Client: The target is an anti-sigma factor antagonist from Acidobacteriota.

Target sequence: MSPRREKRNTVALEITLREQGDVTILDLNGRATIGLGNDLLNAKLRQVVDSGAKKLLINLAGMTQIDSSGISSVVRTFVTMERSNGSLKLLSPLGRVKEVLAVTRLLAAIPTFEDEAKALASFR

Starting minibinder: MSEEERETEGMELLEEARVVVPKDGKKYVLAPRIFRKPDGSLKAITRVNVYDAETGELLNSVKAAEGESPEDIDFNDEFYEKIIKAEEEQ

Computed backbone of the complex, before any changes:
Amino acid sequence: MSPRREKRNTVALEITLREQGDVTILDLNGRATIGLGNDLLNAKLRQVVDSGAKKLLINLAGMTQIDSSGISSVVRTFVTMERSNGSLKLLSPLGRVKEVLAVTRLLAAIPTFEDEAKALASFR
Amino acid sequence: MSEEERETEGMELLEEARVVVPKDGKKYVLAPRIFRKPDGSLKAITRVNVYDAETGELLNSVKAAEGESPEDIDFNDEFYEKIIKAEEEQ
């Protein structure tokens, strides 16, 4: 018997906030594409900057897709952090997300790590 | 039936997202959602559920923001502080 198709109750993007010492970590799960996912990502990044965070690590391991709007949000946040003597770094971009970041040359511009412990150590 | 189910009865959920903030033995889950009303217009609701981080029990559920567009969805540190303060005063 085939499962009956039901209305999807799927979260487009889930953001989990963590802190390790003075490093703010955002664990992103899902998609940052047109719609609520991009709005949520942009609003949360702005909130972190406005709260005075100086060390921001974006964990991309659970992110399956990011479009130009999501990329713009990350780039804008990176620039804003640098201007305020803070820093933004990336953790574990995979698959399609990694390809997009490489093509846009962001992996060369923003410090990117595959290991959380090394990423955290880099902020010292 | 949850309060949100009553409040959104007859509406269609179009989009949702989630922010999870573990803090001081609790887990704050913000759920911004966009609904379509029966008349075709939109409703944006952000609700916060507060869970005991150890047991997973739902401790509180409050409506934190409401509006007619996605731009009315707001969640920030000031918002969290209001939720925390309201819990302490109960």

Consultant: Every structure and every effect on binding described here comes from computation, with nothing measured in an experiment.

Client: The first candidate changes binder Phe75 to Met. This loop residue rests against Leu40 and Ala43 on a target helix. What happens?

Consultant: Predicted affinity increases, and this candidate becomes the incumbent. Met75 itself makes no lasting contact with the target. Elsewhere, binder Pro32 reaches target Leu40, binder Glu71 settles against the like-charged target Asp39, and binder Asp77 stops packing against target Gln47. A flexible chain may be easier to accommodate than the ring, but these contacts do not clearly explain the gain.

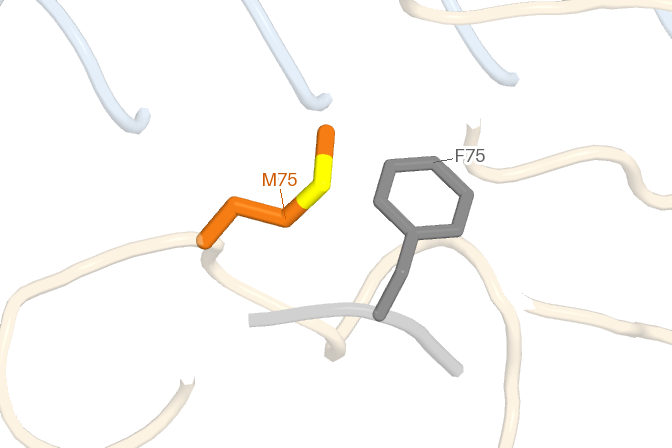
Phe75 to Met, with the old binder overlaid on the new pose and no target residue near enough to draw; close-ups show old side chains gray, new ones orange and target residues blue. Throughout, dashed lines are the polar contacts of just the one model drawn; a bond that most other predictions lack is treated as absent in the text.

Client: What about Val19 to Tyr? It sits in the binder's first strand, touching target Ile15, Leu40 and Lys44.

Consultant: Computed binding goes down sharply, and no reliable bound arrangement emerges. Tyrosine's polar hydroxyl may be hard to house among these largely nonpolar contacts, though that is only an inference.

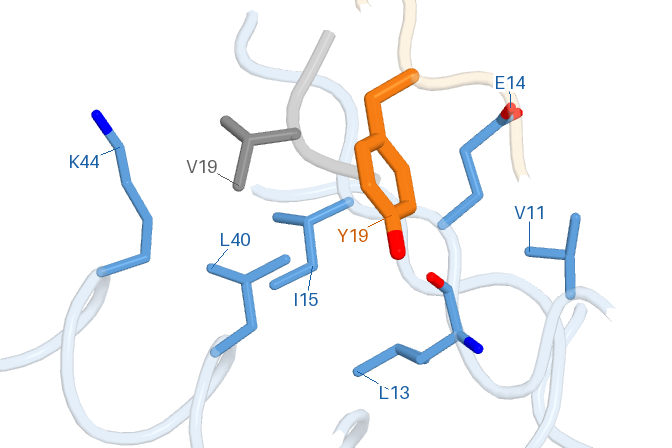
Val19 to Tyr, overlaid on the earlier pose, with target Ile15, Leu40 and Lys44.

Client: And Leu14 to Ala, in the same binder strand? The leucine only grazes Thr10 in a target loop.

Consultant: Predicted binding is greatly reduced, and the binder cannot be placed with confidence. So faint a contact does not account for that. The leucine may instead support the binder's own fold.

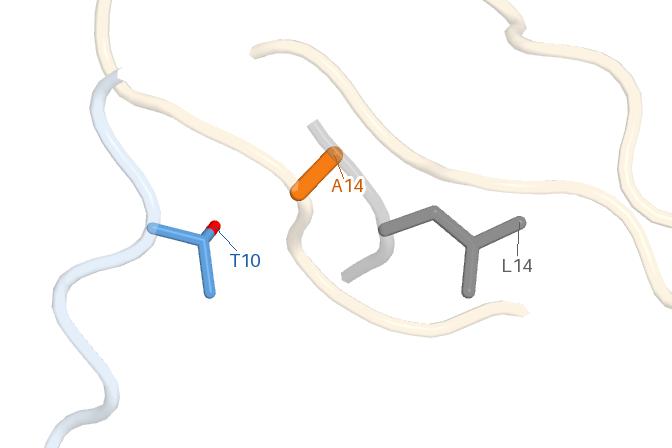
Leu14 to Ala, overlaid on the earlier pose, beside target Thr10.

Client: Binder Ala17, also in that strand, lies against Leu36 and Leu40 of the target helix. How does Ala17 to Ile fare?

Consultant: Predicted affinity decreases. Isoleucine keeps both leucine contacts and adds target Leu13, but binder Glu71 loses target Ala43 and binder Asp74 loses target Gln47. The branched side chain probably takes up too much room, shifting other parts of the binder away from the helix.

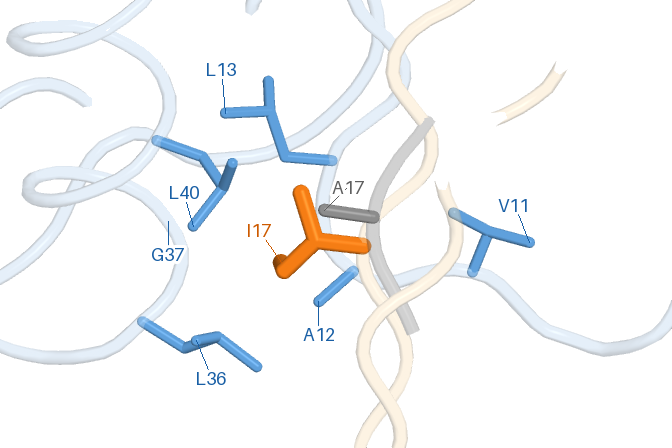
Ala17 to Ile, with target Leu13, Leu36 and Leu40.

Client: Next is Glu16 to Tyr. This binder strand residue touches target Val11 and forms backbone hydrogen bonds with target Thr10 and Ala12.

Consultant: Computed binding falls steeply, leaving no trustworthy pose. Tyrosine has the same backbone groups, so those bonds do not explain the loss. Something about the glutamate side chain, perhaps its charge, seems to matter.

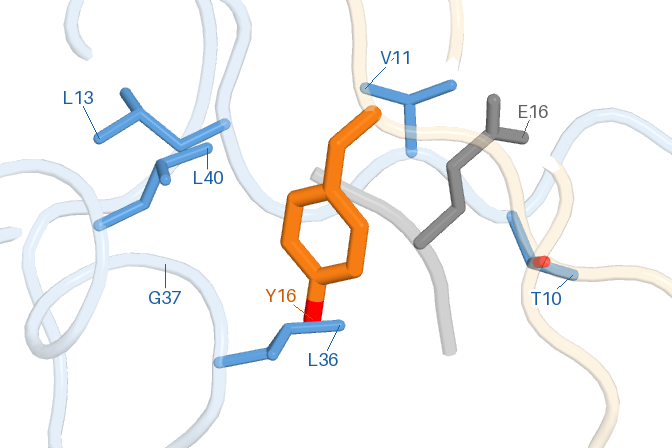
Glu16 to Tyr, overlaid on the earlier pose, with target Thr10, Val11 and Leu36.

Client: What does Pro22 to Asn do? The proline lies farther along the binder strand and just brushes target Leu17.

Consultant: Predicted affinity decreases by a large margin, and the placement of the binder becomes uncertain. Proline restricts backbone motion, so it may hold this part of the strand in shape. Its light target contact offers little explanation.

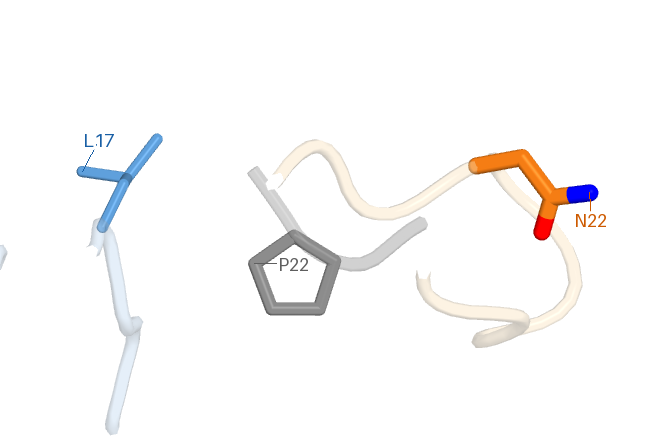
Pro22 to Asn, overlaid on the earlier pose, near target Leu17.

Client: Consider Tyr80 to Phe, in the binder's second helix. The tyrosine has no persistent contact with the target.

Consultant: Predicted binding is improved, so Phe80 joins Met75 in the incumbent. The phenylalanine makes no regular target contact either, which leaves the gain unexplained at the interface. Removing the hydroxyl might help the binder's internal packing.

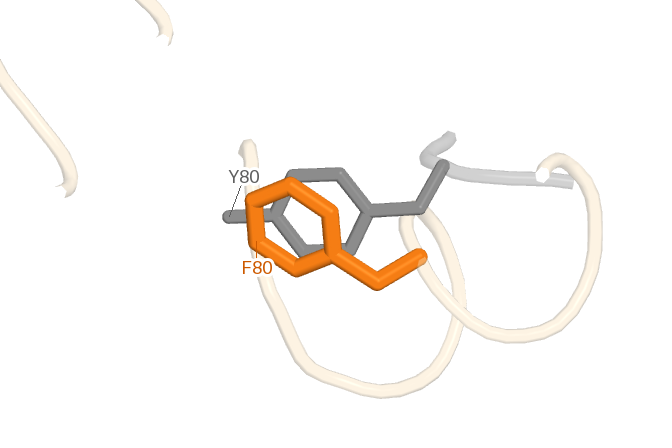
Tyr80 to Phe, with no target residue near enough to draw.

Client: How about Val20 to His? Binder Val20 lies against Glu14 and Thr16 of a target strand, and its backbone hydrogen-bonds to target Ile15 and Leu17.

Consultant: Computed binding goes down a long way. Histidine keeps the backbone bonds and the Thr16 contact, and even hydrogen-bonds to Glu14. Binder Met75 gains target Asp39 and Leu40, and binder Asp77 regains target Gln47. However, binder Val19 loses target Ile15, binder Pro32 loses target Leu40, and binder Ile73 loses a backbone hydrogen bond to target Gln47. Valine favors strand geometry, and the new polar bond apparently cannot make up for a disturbed fit.

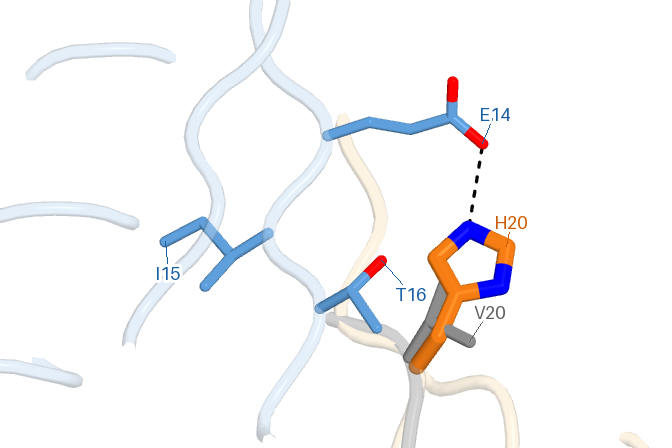
Val20 to His, with target Glu14, Ile15 and Thr16.

Client: Back at binder Glu16, with its target Val11 contact and backbone bonds to target Thr10 and Ala12, what about Glu16 to Gln?

Consultant: There is a large drop in predicted affinity, with no dependable pose. Glutamine is nearly the same shape as glutamate but neutral. Together with the tyrosine result, that suggests the negative charge matters, although the contacts show no charged partner on the target.

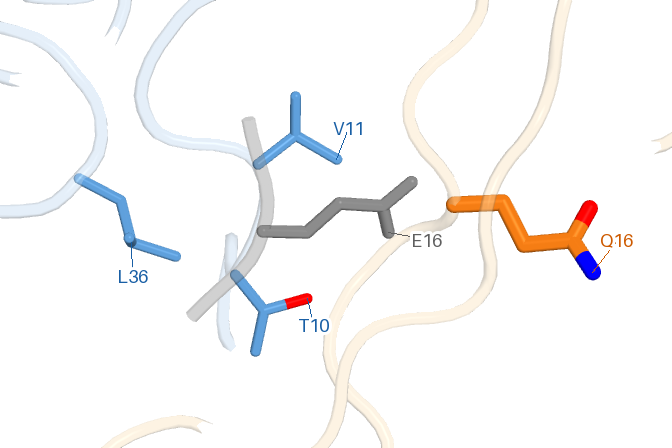
Glu16 to Gln, overlaid on the earlier pose, with target Thr10, Val11 and Leu36.

Client: Now Val19 to Phe. In the incumbent, this binder valine touches target Ile15 and Leu40.

Consultant: Computed binding goes up, and Phe19 is carried forward with Met75 and Phe80. The ring keeps both contacts and reaches target Leu17 and Lys44. Binder Glu15 gains target Gly35, and binder Met75 now rests on target Asp39 and Leu40. Meanwhile, binder Pro32 leaves target Leu40, and binder Ile73 and Asp74 lose their interactions with target Gln47.

The ring likely fills a hydrophobic space between the target's strand and helix. Tyrosine's very different outcome points to its hydroxyl as the obstacle, though that candidate also lacked Phe80.

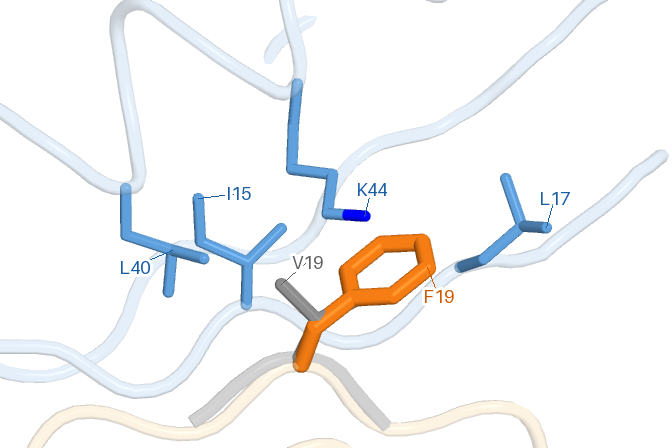
Val19 to Phe, with target Ile15, Leu17, Leu40 and Lys44.

Client: Binder Met75 now touches target Asp39, Leu40 and Ala43. What comes of Met75 to Leu?

Consultant: Predicted binding is essentially unchanged, and the incumbent keeps methionine. Leucine touches the same residues, suggesting that this patch of helix accepts a similar nonpolar side chain and has no special need for sulfur.

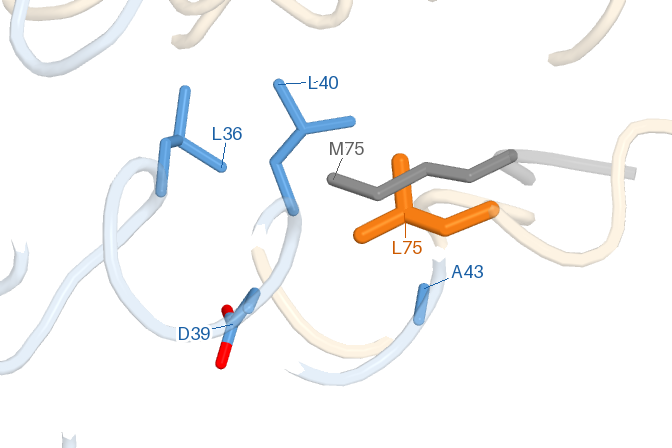
Met75 to Leu, with target Asp39, Leu40 and Ala43.

Client: What happens with Leu14 to Ala in this incumbent? The binder leucine still only skims target Thr10.

Consultant: Predicted affinity again decreases heavily, with no convincing bound arrangement. The same result in both backgrounds strengthens the inference that the leucine has a structural role which its target contact does not reveal.

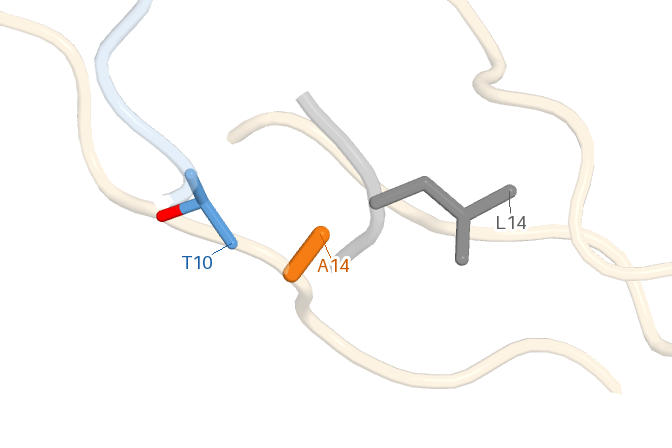
Leu14 to Ala, overlaid on the preceding incumbent's pose, beside target Thr10.

Client: And Leu30 to Ile? It belongs to the binder's second strand and makes glancing contact with target Lys44.

Consultant: Computed binding goes down. Isoleucine touches Lys44 just as lightly, so the contacts give no reason. Branching closer to the backbone may suit the surrounding binder residues less well.

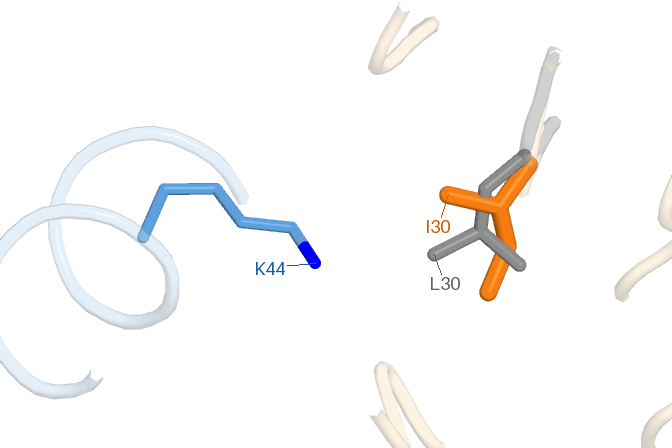
Leu30 to Ile, near target Lys44.

Client: What about Met75 to Ile, where the binder methionine lies against target Asp39, Leu40 and Ala43?

Consultant: Predicted affinity stays about level, so Met75 remains. Isoleucine keeps Asp39 and Ala43 but misses Leu40. That particular contact seems dispensable, which fits the earlier gain when methionine replaced phenylalanine without holding on to it.

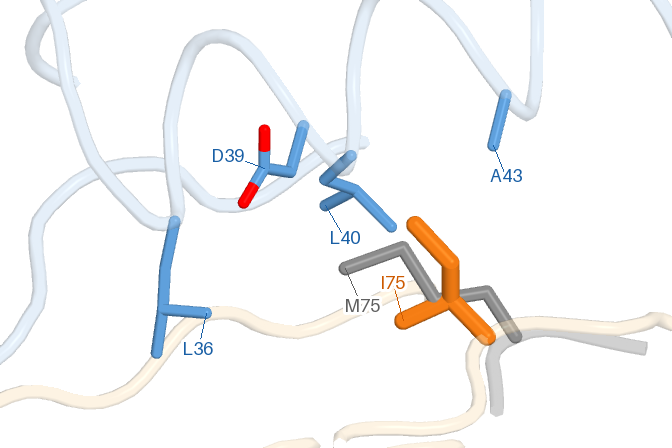
Met75 to Ile, with target Asp39, Leu40 and Ala43.

Client: Take Arg18 to Met. This binder strand arginine packs against target Glu14, forms a salt bridge with it, and makes backbone hydrogen bonds to target Leu13 and Ile15.

Consultant: Predicted binding is severely reduced, and no pose can be trusted. Methionine keeps a long side chain but lacks the positive charge. The salt bridge probably helps keep the binder and target strands aligned.

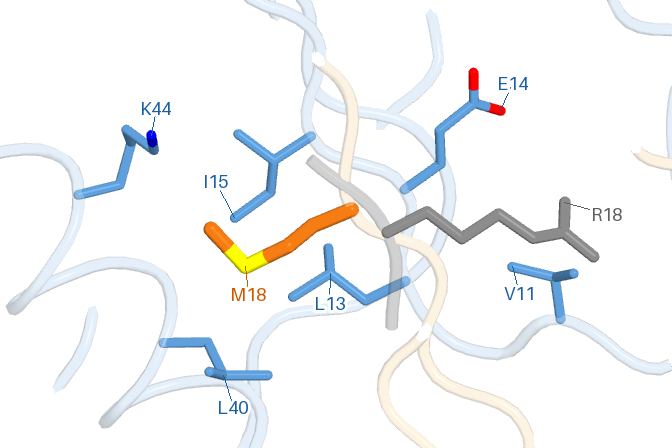
Arg18 to Met, with target Leu13, Glu14 and Ile15.

Client: How does Glu15 to Met turn out? This binder strand glutamate touches target Gly35 and Leu36 and hydrogen-bonds to the Leu36 backbone.

Consultant: Computed binding drops a great deal, and the binder's position is left in doubt. Leu36 sits at the start of the target helix, where exposed backbone NH groups tend to welcome a carboxylate. Methionine is unlikely to replace that interaction.

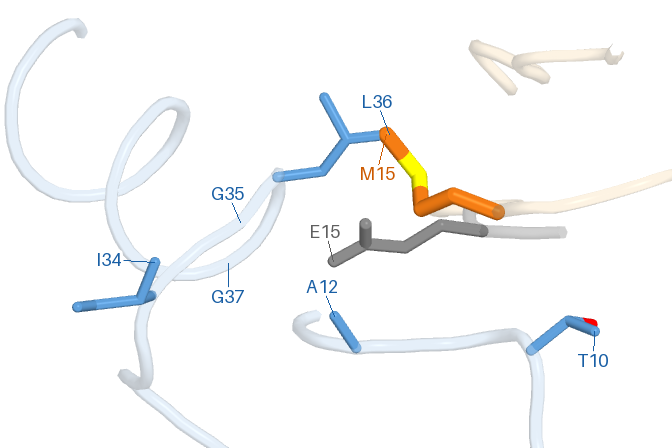
Glu15 to Met, overlaid on the earlier pose, with target Ile34, Gly35 and Leu36.

Client: And Glu15 to Ile, starting from the same contacts with target Gly35 and Leu36 and the same hydrogen bond?

Consultant: Predicted affinity decreases steeply. Isoleucine packs against target Ala12, Ile34 and Leu36, but the hydrogen bond is gone, and binder Leu13 loses target Thr10. Both substitutions suggest that nonpolar packing is a poor exchange for a hydrogen bond at the tip of this helix.

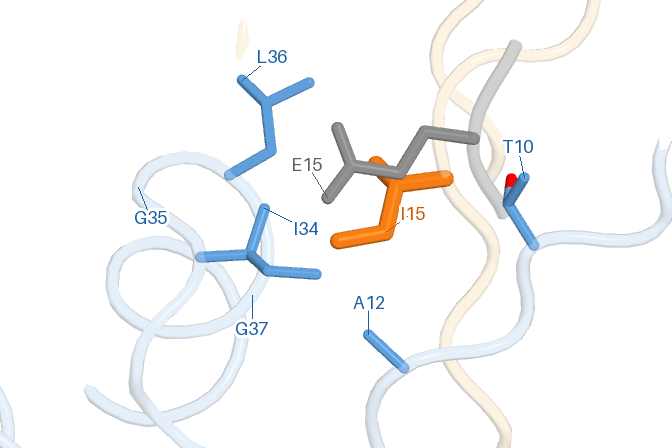
Glu15 to Ile, with target Ala12, Ile34, Gly35 and Leu36.

Client: Which design comes out best overall?

Consultant: The incumbent carrying Phe75 to Met, Tyr80 to Phe and Val19 to Phe. Its predicted binding is far better than the starting design's, and its interface is modelled with confidence.

Final sequence: MSEEERETEGMELLEEARFVVPKDGKKYVLAPRIFRKPDGSLKAITRVNVYDAETGELLNSVKAAEGESPEDIDMNDEFFEKIIKAEEEQ

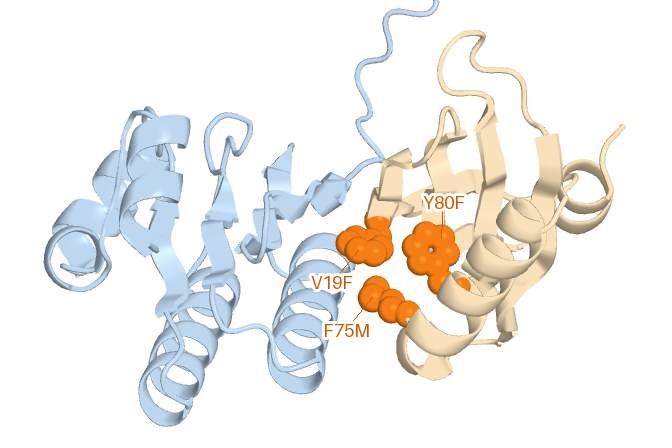
The whole final complex, with the target pale blue, the binder pale orange and side chains that differ from the start as orange spheres.

Client: So what does this target want from a binder?

Consultant: The predictions favor a binder strand that pairs through its backbone with the target from Thr10 to Leu17, while its side chains also reach the neighboring helix. On that strand they favor Glu15 to hydrogen-bond with the target Leu36 backbone, an acidic Glu16, and Arg18 opposite target Glu14. Binder position 17 does better small, against target Leu36 and Leu40, and Val20 suits the space beside target Glu14 and Thr16. Binder position 19 prefers a nonpolar ring among target Ile15, Leu17, Leu40 and Lys44.

Along the target helix, binder position 75 accepts methionine, leucine or isoleucine, and binder Asp77 forms a salt bridge with target Lys44, though no edit tests it. Binder Leu14, Pro22, Leu30 and Phe80 are favored despite little direct contact.

The predictions argue against removing the charges at binder positions 15, 16 and 18, crowding position 17, or placing tyrosine at 19 or histidine at 20. They also caution against assuming that a residue is free to change because it hardly meets the target.